# Shaping a minibinder against *Sphingobacterium* cytochrome c

The target is a cytochrome c from *Sphingobacterium*, a member of a family of haem proteins known for electron transfer.

Target sequence: MQYATNGQKIYVKHCQNCHGANGEGLGKLYPPLTDANFLNENRSKLACIVKNGMSGEIKVNNTLFNQQMPGVPELSSVDIAYVLTYVTTYFGDSKTHFKKEEIEDFLKNCK

The starting design, a helical minibinder of 83 residues: MSKLISVLEEMLAYLEALERRIDSPNLRHFRRFFKERVDQAPEMSEDEKKEAIREFLEFNARFMKNNGLPDPGNVDRYRKYLS

Predicted structure:
């Protein structure tokens, strides 16, 4: 059975329009996803950001971003685990996967 | 260039028309962002307006490619405002 990674497929469908094929972002509107420190420091919040979106001011690569990001509420916990693993390993510096159960726990603490 | 405000208004109209054809949260979010740019345009510098044009062209090209839509040839005429 041969196919592209599930995380990449989800990224292309839901994230790439804004964050770019290489996670480069878009100007001051959409932050890059390549700031490994940001990804690591906020690991426990990433699932909520994907599911529910985020607003407010954040600092990524020493640049301030203050644009609301829409969530993708239709993603299952498995899909969120796939896409976050893709983002953090390919654009960040993570060497581990997110697991479905871990995502479920993170999502209980949103808000 | 005083013309950049009308260019931004044309780009917003394009996004609004596209949004009526394609239901996409990413398109809706970008269109809302871009409307704010257009509303602020009388107070923006020429460089800020050119940056908004660049953002539109970059997003639109990504969106069309990612959704299997035709190359955005209708928007190529706006590239001259970046030089």
């Amino acid at each position: 059975m041969q196919y592209a990674t599930n995380g990449q497929k989800i990224y292309v469908k839901h994230c790439q329009n804004c964050h770019g094929a290489n996670g480069e972002g878009l100007g001051k509107l959409y932050p890059p996803l390549t700031d490994a420190n940001f990804l690591n420091e906020n690991r426990s919040k990433l699932a909520c950001i994907v599911k529910n979106g985020m607003s407010g001011e954040i600092k990524v690569n020493n640049t301030l971003f203050n644009q609301q990001m829409p969530g993708v509420p239709e993603l299952s916990s498995v899909d969120i685990a796939y896409v976050l693993t893709y983002v953090t390993t390919y654009f960040g510096d993570s060497k581990t996967h997110f697991k479905k159960e871990e995502i479920e726990d993170f999502l209980k603490n949103c808000k | 260039m005083s013309k950049l405000i009308s260019v931004l208004e044309e780009m917003l109209a394009y996004l609004e028309a596209l949004e009526r054809r394609i239901d996409s949260p990413n398109l809706r979010h970008f269109r809302r962002f871009f409307k704010e740019r257009v509303d602020q345009a009388p107070e923006m510098s020429e460089d800020e307006k050119k940056e908004a044009i660049r953002e539109f062209l970059e997003f639109n090209a990504r969106f069309m490619k990612n959704n299997g839509l035709p190359d955005p040839g209708n928007v190529d005429r706006y590239r001259k405002y970046l030089s």

The target site combines a helical stretch, Val12 to His19, with loop residues Gly20, Glu24 to Tyr30, and most of Gln67 to Glu74. All structures and binding effects described here are inferred by computation, and none has been observed experimentally.

## 1. E55S + F59Y + F63Y

With E55S + F59Y + F63Y, the modelled interface deteriorates. Helix 3 loses an acid and gains hydroxyl groups, but neither this mutant nor the starting design docks convincingly, so contacts cannot explain the difference.

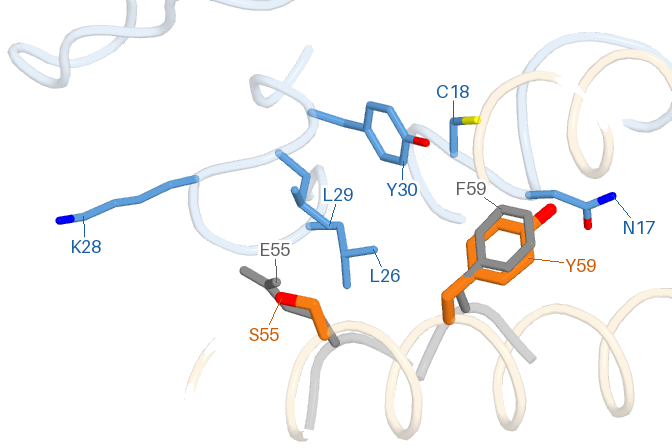
F59Y and E55S near target Asn17, Leu26 and Leu29, with old side chains gray, new ones orange and target residues blue. Only one of the repeated predictions is pictured each time, with dashes for its possible hydrogen bonds; the discussion ignores those that don't recur across predictions.

## 2. H29F + F30L + E55F

The modelled interface also deteriorates under H29F + F30L + E55F. Making helices 2 and 3 more hydrophobic in this way still leaves the binder without a defined placement.

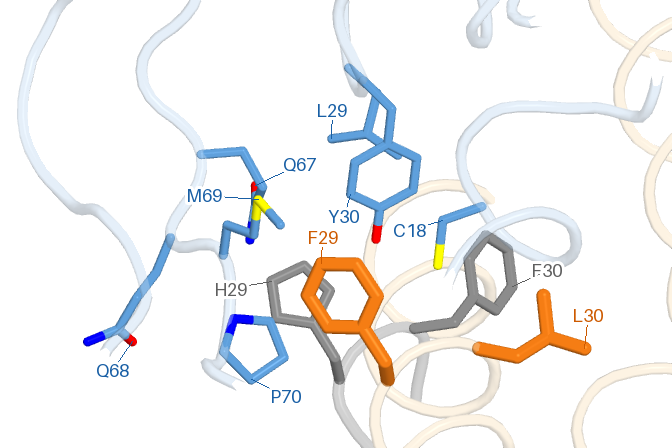
H29F and F30L near target Leu29, Tyr30 and Pro70.

## 3. E51T + R62E

E51T + R62E makes the modelled interface deteriorate. Helix 3 loses one acid and exchanges a positive charge for a negative one, but no reliable docking emerges to show which matters.

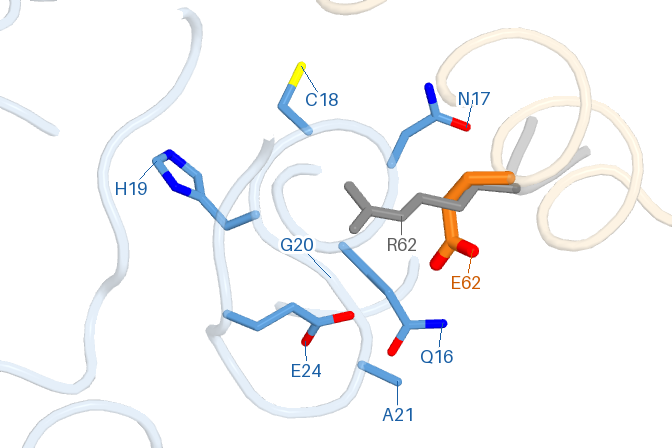
R62E near target Asn17, Cys18 and Glu24.

## 4. N26Q + F63A + N66Q

N26Q + F63A + N66Q leaves the modelled interface about level with the start. Contacts nevertheless appear: binder Gln26, on helix 2, hydrogen-bonds to the backbone of target Lys13, Asn17 and Cys18. On helix 3, the Ala63 backbone bonds to target Asn17, and Gln66 to the backbone of target Val12 and Lys13. The substitutions are not kept.

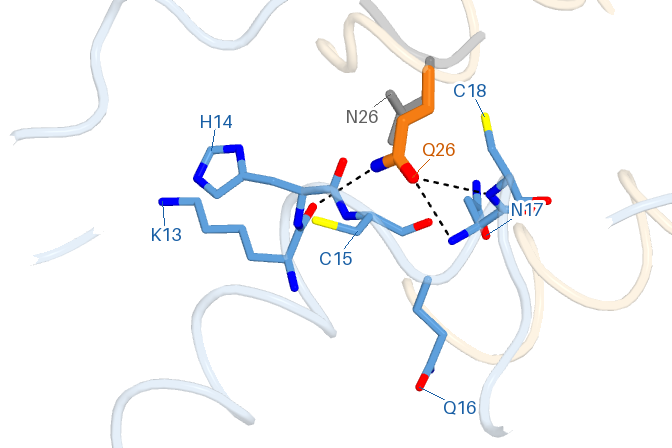
N26Q beside target residues Lys13 to Cys18.

## 5. H29M + F33T + E55S

After H29M + F33T + E55S, the modelled interface deteriorates. Helix 2 gives up two rings and helix 3 an acid, but the placement is too uncertain to suggest a cause.

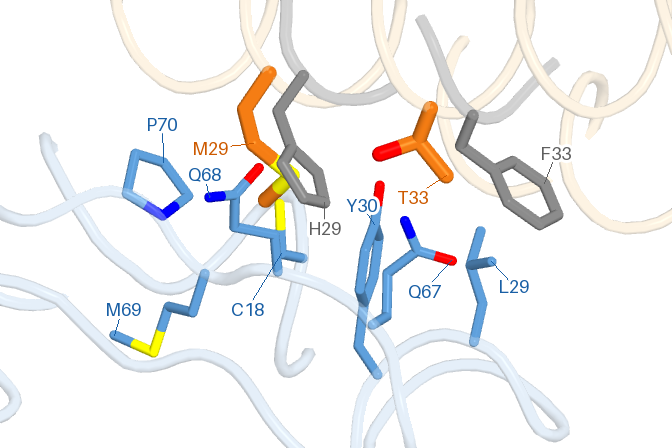
H29M and F33T near target Tyr30, Gln67 and Pro70.

## 6. P25R + N26Q + H29N

P25R + N26Q + H29N improves the modelled interface and becomes the best design so far. All three helix 2 residues engage. Binder Arg25 rests on target Pro70, hydrogen-bonds to the Gly71 backbone and forms a salt bridge with Glu74. Binder Gln26 bonds to the backbone of target Lys13, His14 and Asn17, while Asn29 bonds to target Tyr30 and the Gln68 backbone.

Amides both donate and accept hydrogen bonds, which suits exposed backbone. Credit cannot be divided, however, and Gln26 brings no net gain with its partners in mutant 4.

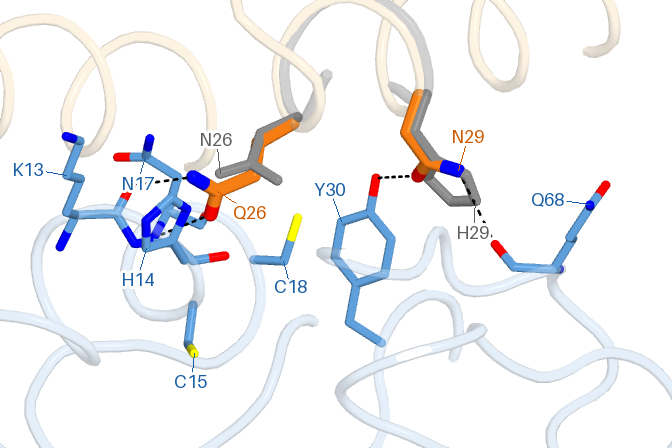
N26Q and H29N with target Lys13, Asn17, Tyr30 and Gln68.

## 7. Q26V + R62M

The modelled interface deteriorates sharply with Q26V + R62M, and the docking becomes uncertain. Valine cannot reproduce the side-chain hydrogen bonds of binder Gln26. Methionine lacks the charged group through which binder Arg62 pairs with target Glu24 and bonds to the Cys18 and Gly25 backbone. Either loss could be responsible.

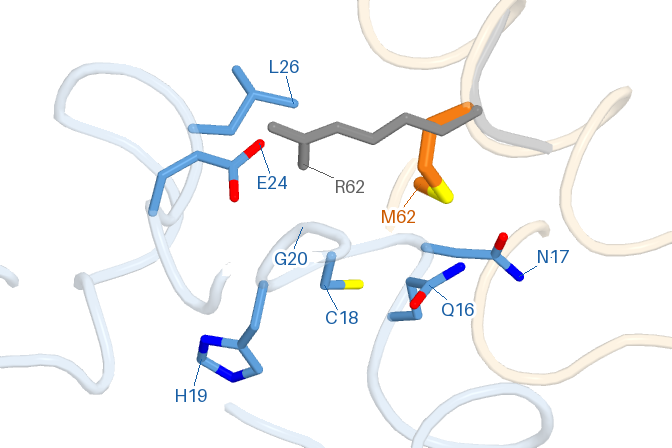
R62M, laid onto the earlier design's pose, near target Cys18, Glu24 and Leu26.

## 8. M1S + F33L

With M1S + F33L the modelled interface improves, and both substitutions are carried forward. Binder Phe33 lies against target Leu29 and Gln67, whereas its replacement meets Leu29 and Tyr30. Binder Glu55 also gains contact with target Leu29. The smaller leucine may let this hydrophobic patch settle closer. Position 1 makes no lasting contact, though its contribution is not isolated.

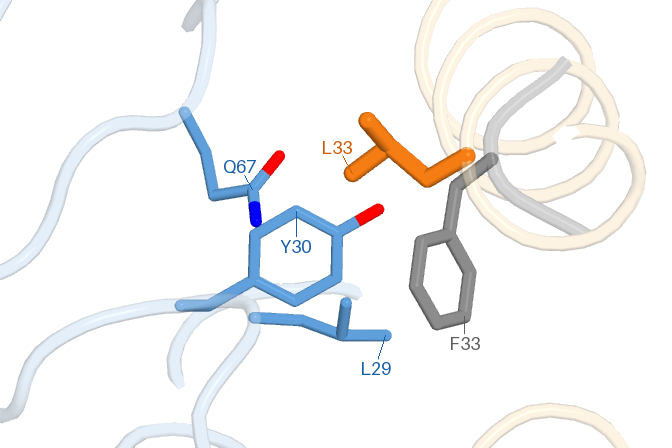
F33L with target Leu29, Tyr30 and Gln67.

## 9. F30Y + F59Y

F30Y + F59Y causes a large deterioration in the modelled interface, leaving no dependable placement. In the best design so far, binder Phe30 sits against target Leu29 and Tyr30, and binder Phe59 against target Asn17 and Leu26. An added hydroxyl may crowd either site or be buried without a partner.

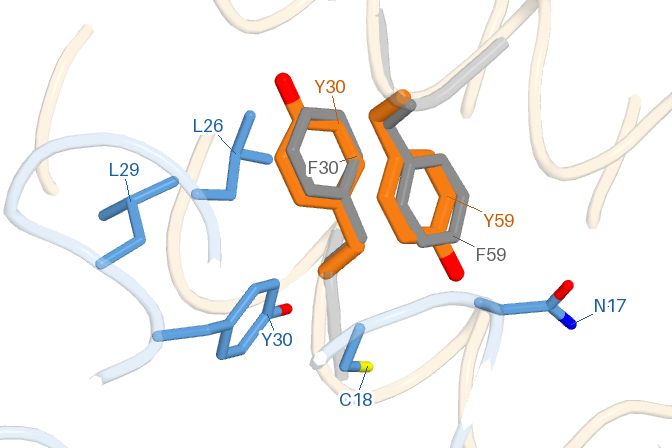
F59Y and F30Y near target Asn17, Leu26, Leu29 and Tyr30.

## 10. N29Y + F59I + N67T

Under N29Y + F59I + N67T, the modelled interface deteriorates severely and loses its defined arrangement. Tyrosine may be too bulky where binder Asn29 links target Tyr30 and Gln68, and isoleucine removes the ring lying on target Asn17 and Leu26. Binder Asn67 only grazes target Asn17, making its replacement a less likely cause.

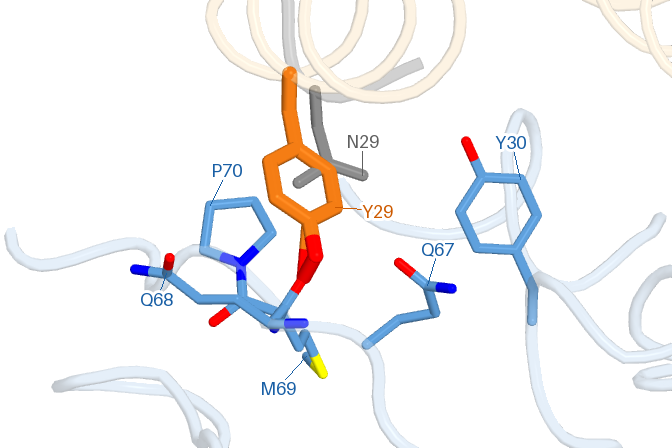
N29Y near target Tyr30, Gln68 and Pro70.

## 11. L33F + R37M + R62A

The modelled interface deteriorates greatly with L33F + R37M + R62A, and no clear docking survives. Binder Phe33 is compatible with docking in mutant 6, and Arg37 merely brushes target Leu29. Suspicion therefore falls on truncating Arg62, which removes its salt bridge to target Glu24 and its bonds to the Asn17, Cys18 and Gly25 backbone.

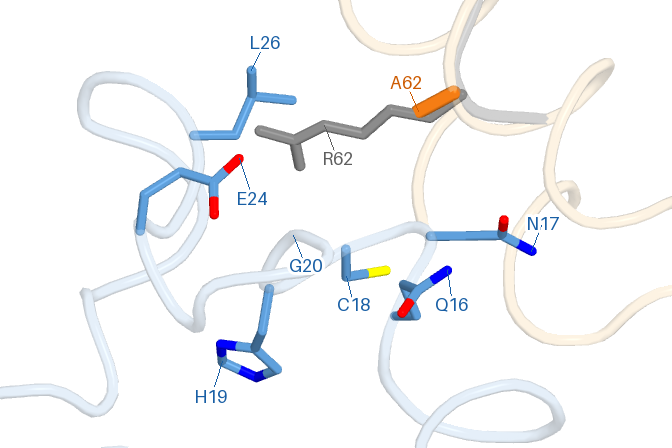
R62A, laid onto the earlier design's pose, near target Asn17, Cys18 and Glu24.

## 12. N29H + E36K + M64F

N29H + E36K + M64F makes the modelled interface deteriorate. Binder His29 preserves the hydrogen bonds to target Tyr30 and Gln68, position 36 still only skims target Gln67, and position 64 stays out of steady contact. The contacts do not explain the decline.

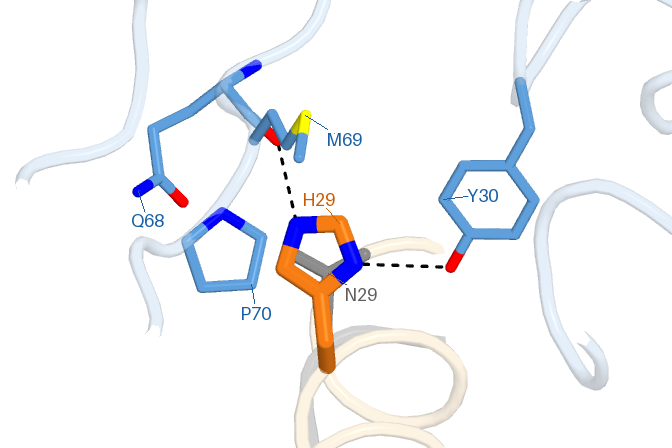
N29H with target Tyr30, Gln68 and Pro70.

## 13. R25F + F30M

With R25F + F30M, the modelled interface deteriorates. Binder Phe25 still covers target Pro70 but cannot bond to Gly71 or pair with Glu74. Binder Met30 keeps target Leu29 but loses Tyr30, and binder Gln26 loses part of its hold on the target helix. The remaining nonpolar contact apparently cannot make up for these losses.

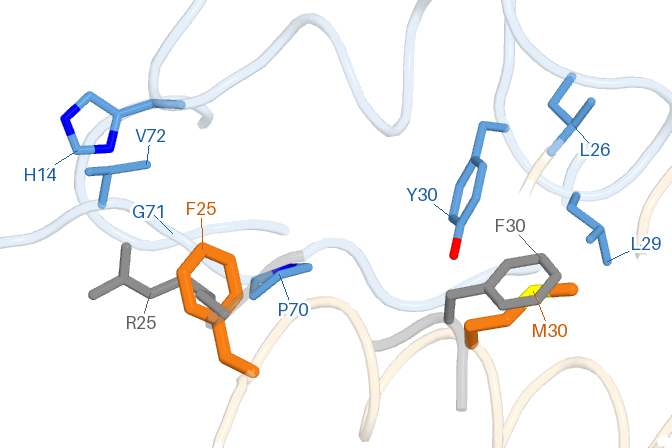
R25F and F30M with target Leu29, Tyr30, Pro70 and Gly71.

## 14. D39E + N67L

The modelled interface improves with D39E + N67L, and both are retained. Neither new side chain steadily touches the target. Neighbouring binder Asn66 exchanges a hydrogen bond to target Gln16 for one to the Val12 backbone, while binder Gln26 loses contact with target Cys15. The benefit may be indirect, through a small adjustment of helix 3.

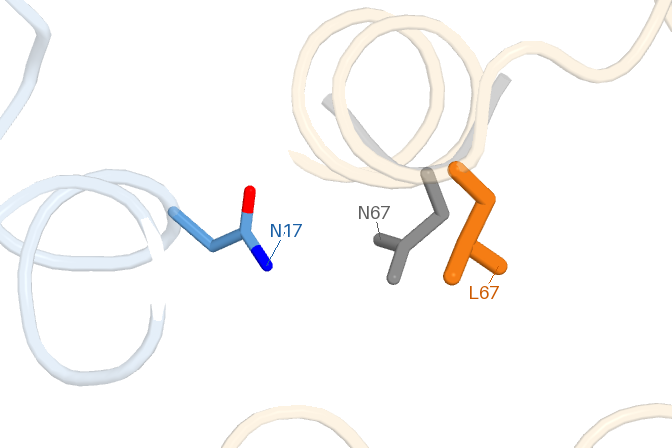
N67L near target Asn17.

## 15. E51K + E58I

E51K + E58I leaves the modelled interface essentially unchanged in quality and is not adopted. Binder Ile58 keeps contact with target Leu26 and removes a negative charge near Glu24, while Lys51 makes no steady contact. Any electrostatic relief may be offset as binder Glu55 loses its bond to target Lys28 and binder Phe59 leaves target Leu26.

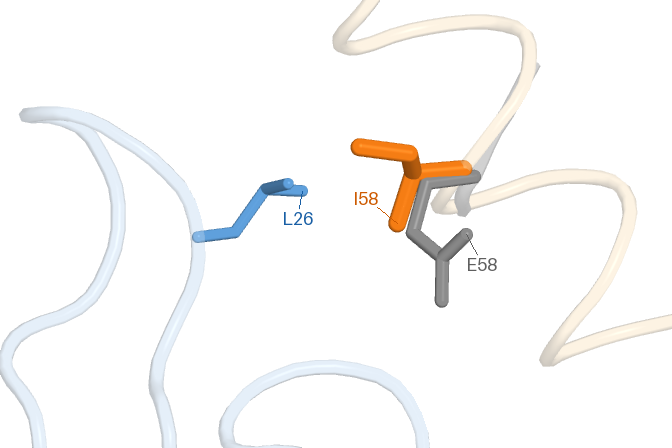
E58I beside target Leu26.

## 16. R37I + G73E

R37I + G73E improves the modelled interface, giving a new best design so far. Binder position 37 only brushes target Leu29 before and after, and position 73, on helix 4, has no lasting target contact. Isoleucine may suit the edge of a hydrophobic patch, but the contacts reveal no cause.

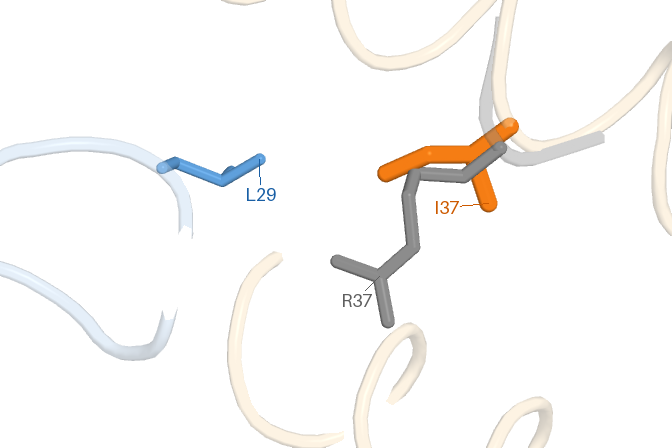
R37I near target Leu29.

## 17. E55I + F59M

After E55I + F59M, the modelled interface deteriorates markedly. Packing actually spreads: binder Ile55 adds target Leu26, and Met59 adds target Cys18 and Tyr30. However, the bond from Glu55 to the target Lys28 backbone disappears, as do those from binder Asn66 to target Val12 and Asn17. Broader packing seems a poor exchange for these bonds and the aromatic ring.

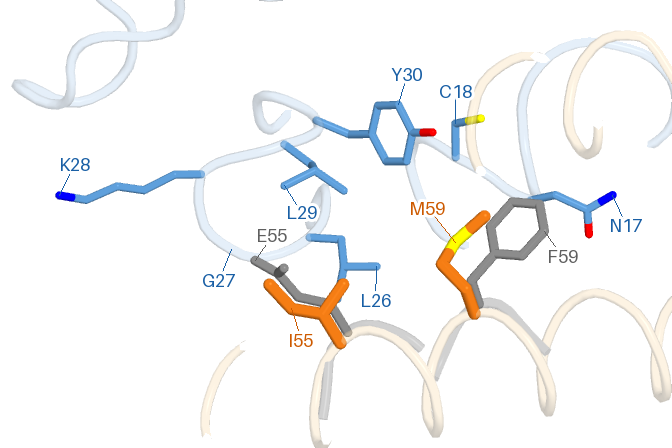
F59M and E55I with target Asn17, Leu26, Lys28 and Leu29.

## 18. V7A + K49L

The modelled interface holds about steady with V7A + K49L, which is not carried forward. These binder positions, on helices 1 and 3, make no persistent target contact before or after, consistent with the neutral result.

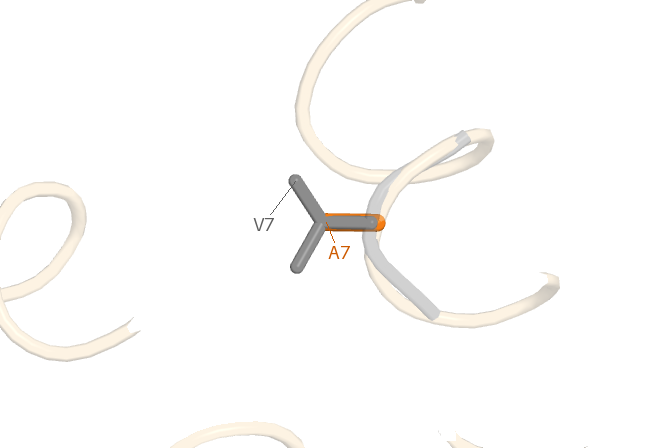
V7A, with no target residue close enough to be drawn.

## What the target asks of a binder

The best design overall is mutant 16, carrying M1S + P25R + N26Q + H29N + F33L + R37I + D39E + N67L + G73E. Its interface is confidently predicted and far better in the model than that of the start.

Final sequence: SSKLISVLEEMLAYLEALERRIDSRQLRNFRRLFKEIVEQAPEMSEDEKKEAIREFLEFNARFMKNLGLPDPENVDRYRKYLS

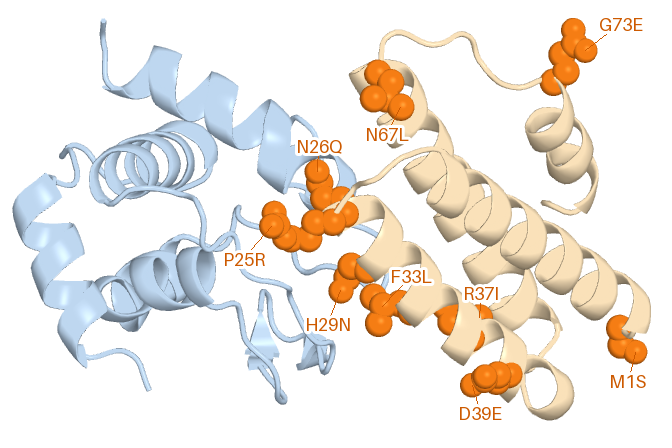
The final complex, with the target pale blue, the binder pale orange and side chains that differ from the start as orange spheres.

The predictions favor polar side chains that reach the target's backbone around a hydrophobic centre. On binder helix 2, these are an arginine at 25 for target Gly71 and Glu74, a glutamine at 26 for the target helix, and a compact asparagine at 29 for target Tyr30 and Gln68. On helix 3, they are Glu55 for target Lys28, Arg62 for target Glu24 and nearby backbone, and Asn66 for target Val12 and Asn17.

At the centre, the predictions favor phenylalanine at binder positions 30 and 59 and leucine at 33, covering target Leu26, Leu29 and Tyr30. They disfavor adding hydroxyls to both rings, enlarging residue 29, and trading polar anchors for hydrophobic side chains. Because every mutant combines substitutions, each positional preference remains an inference.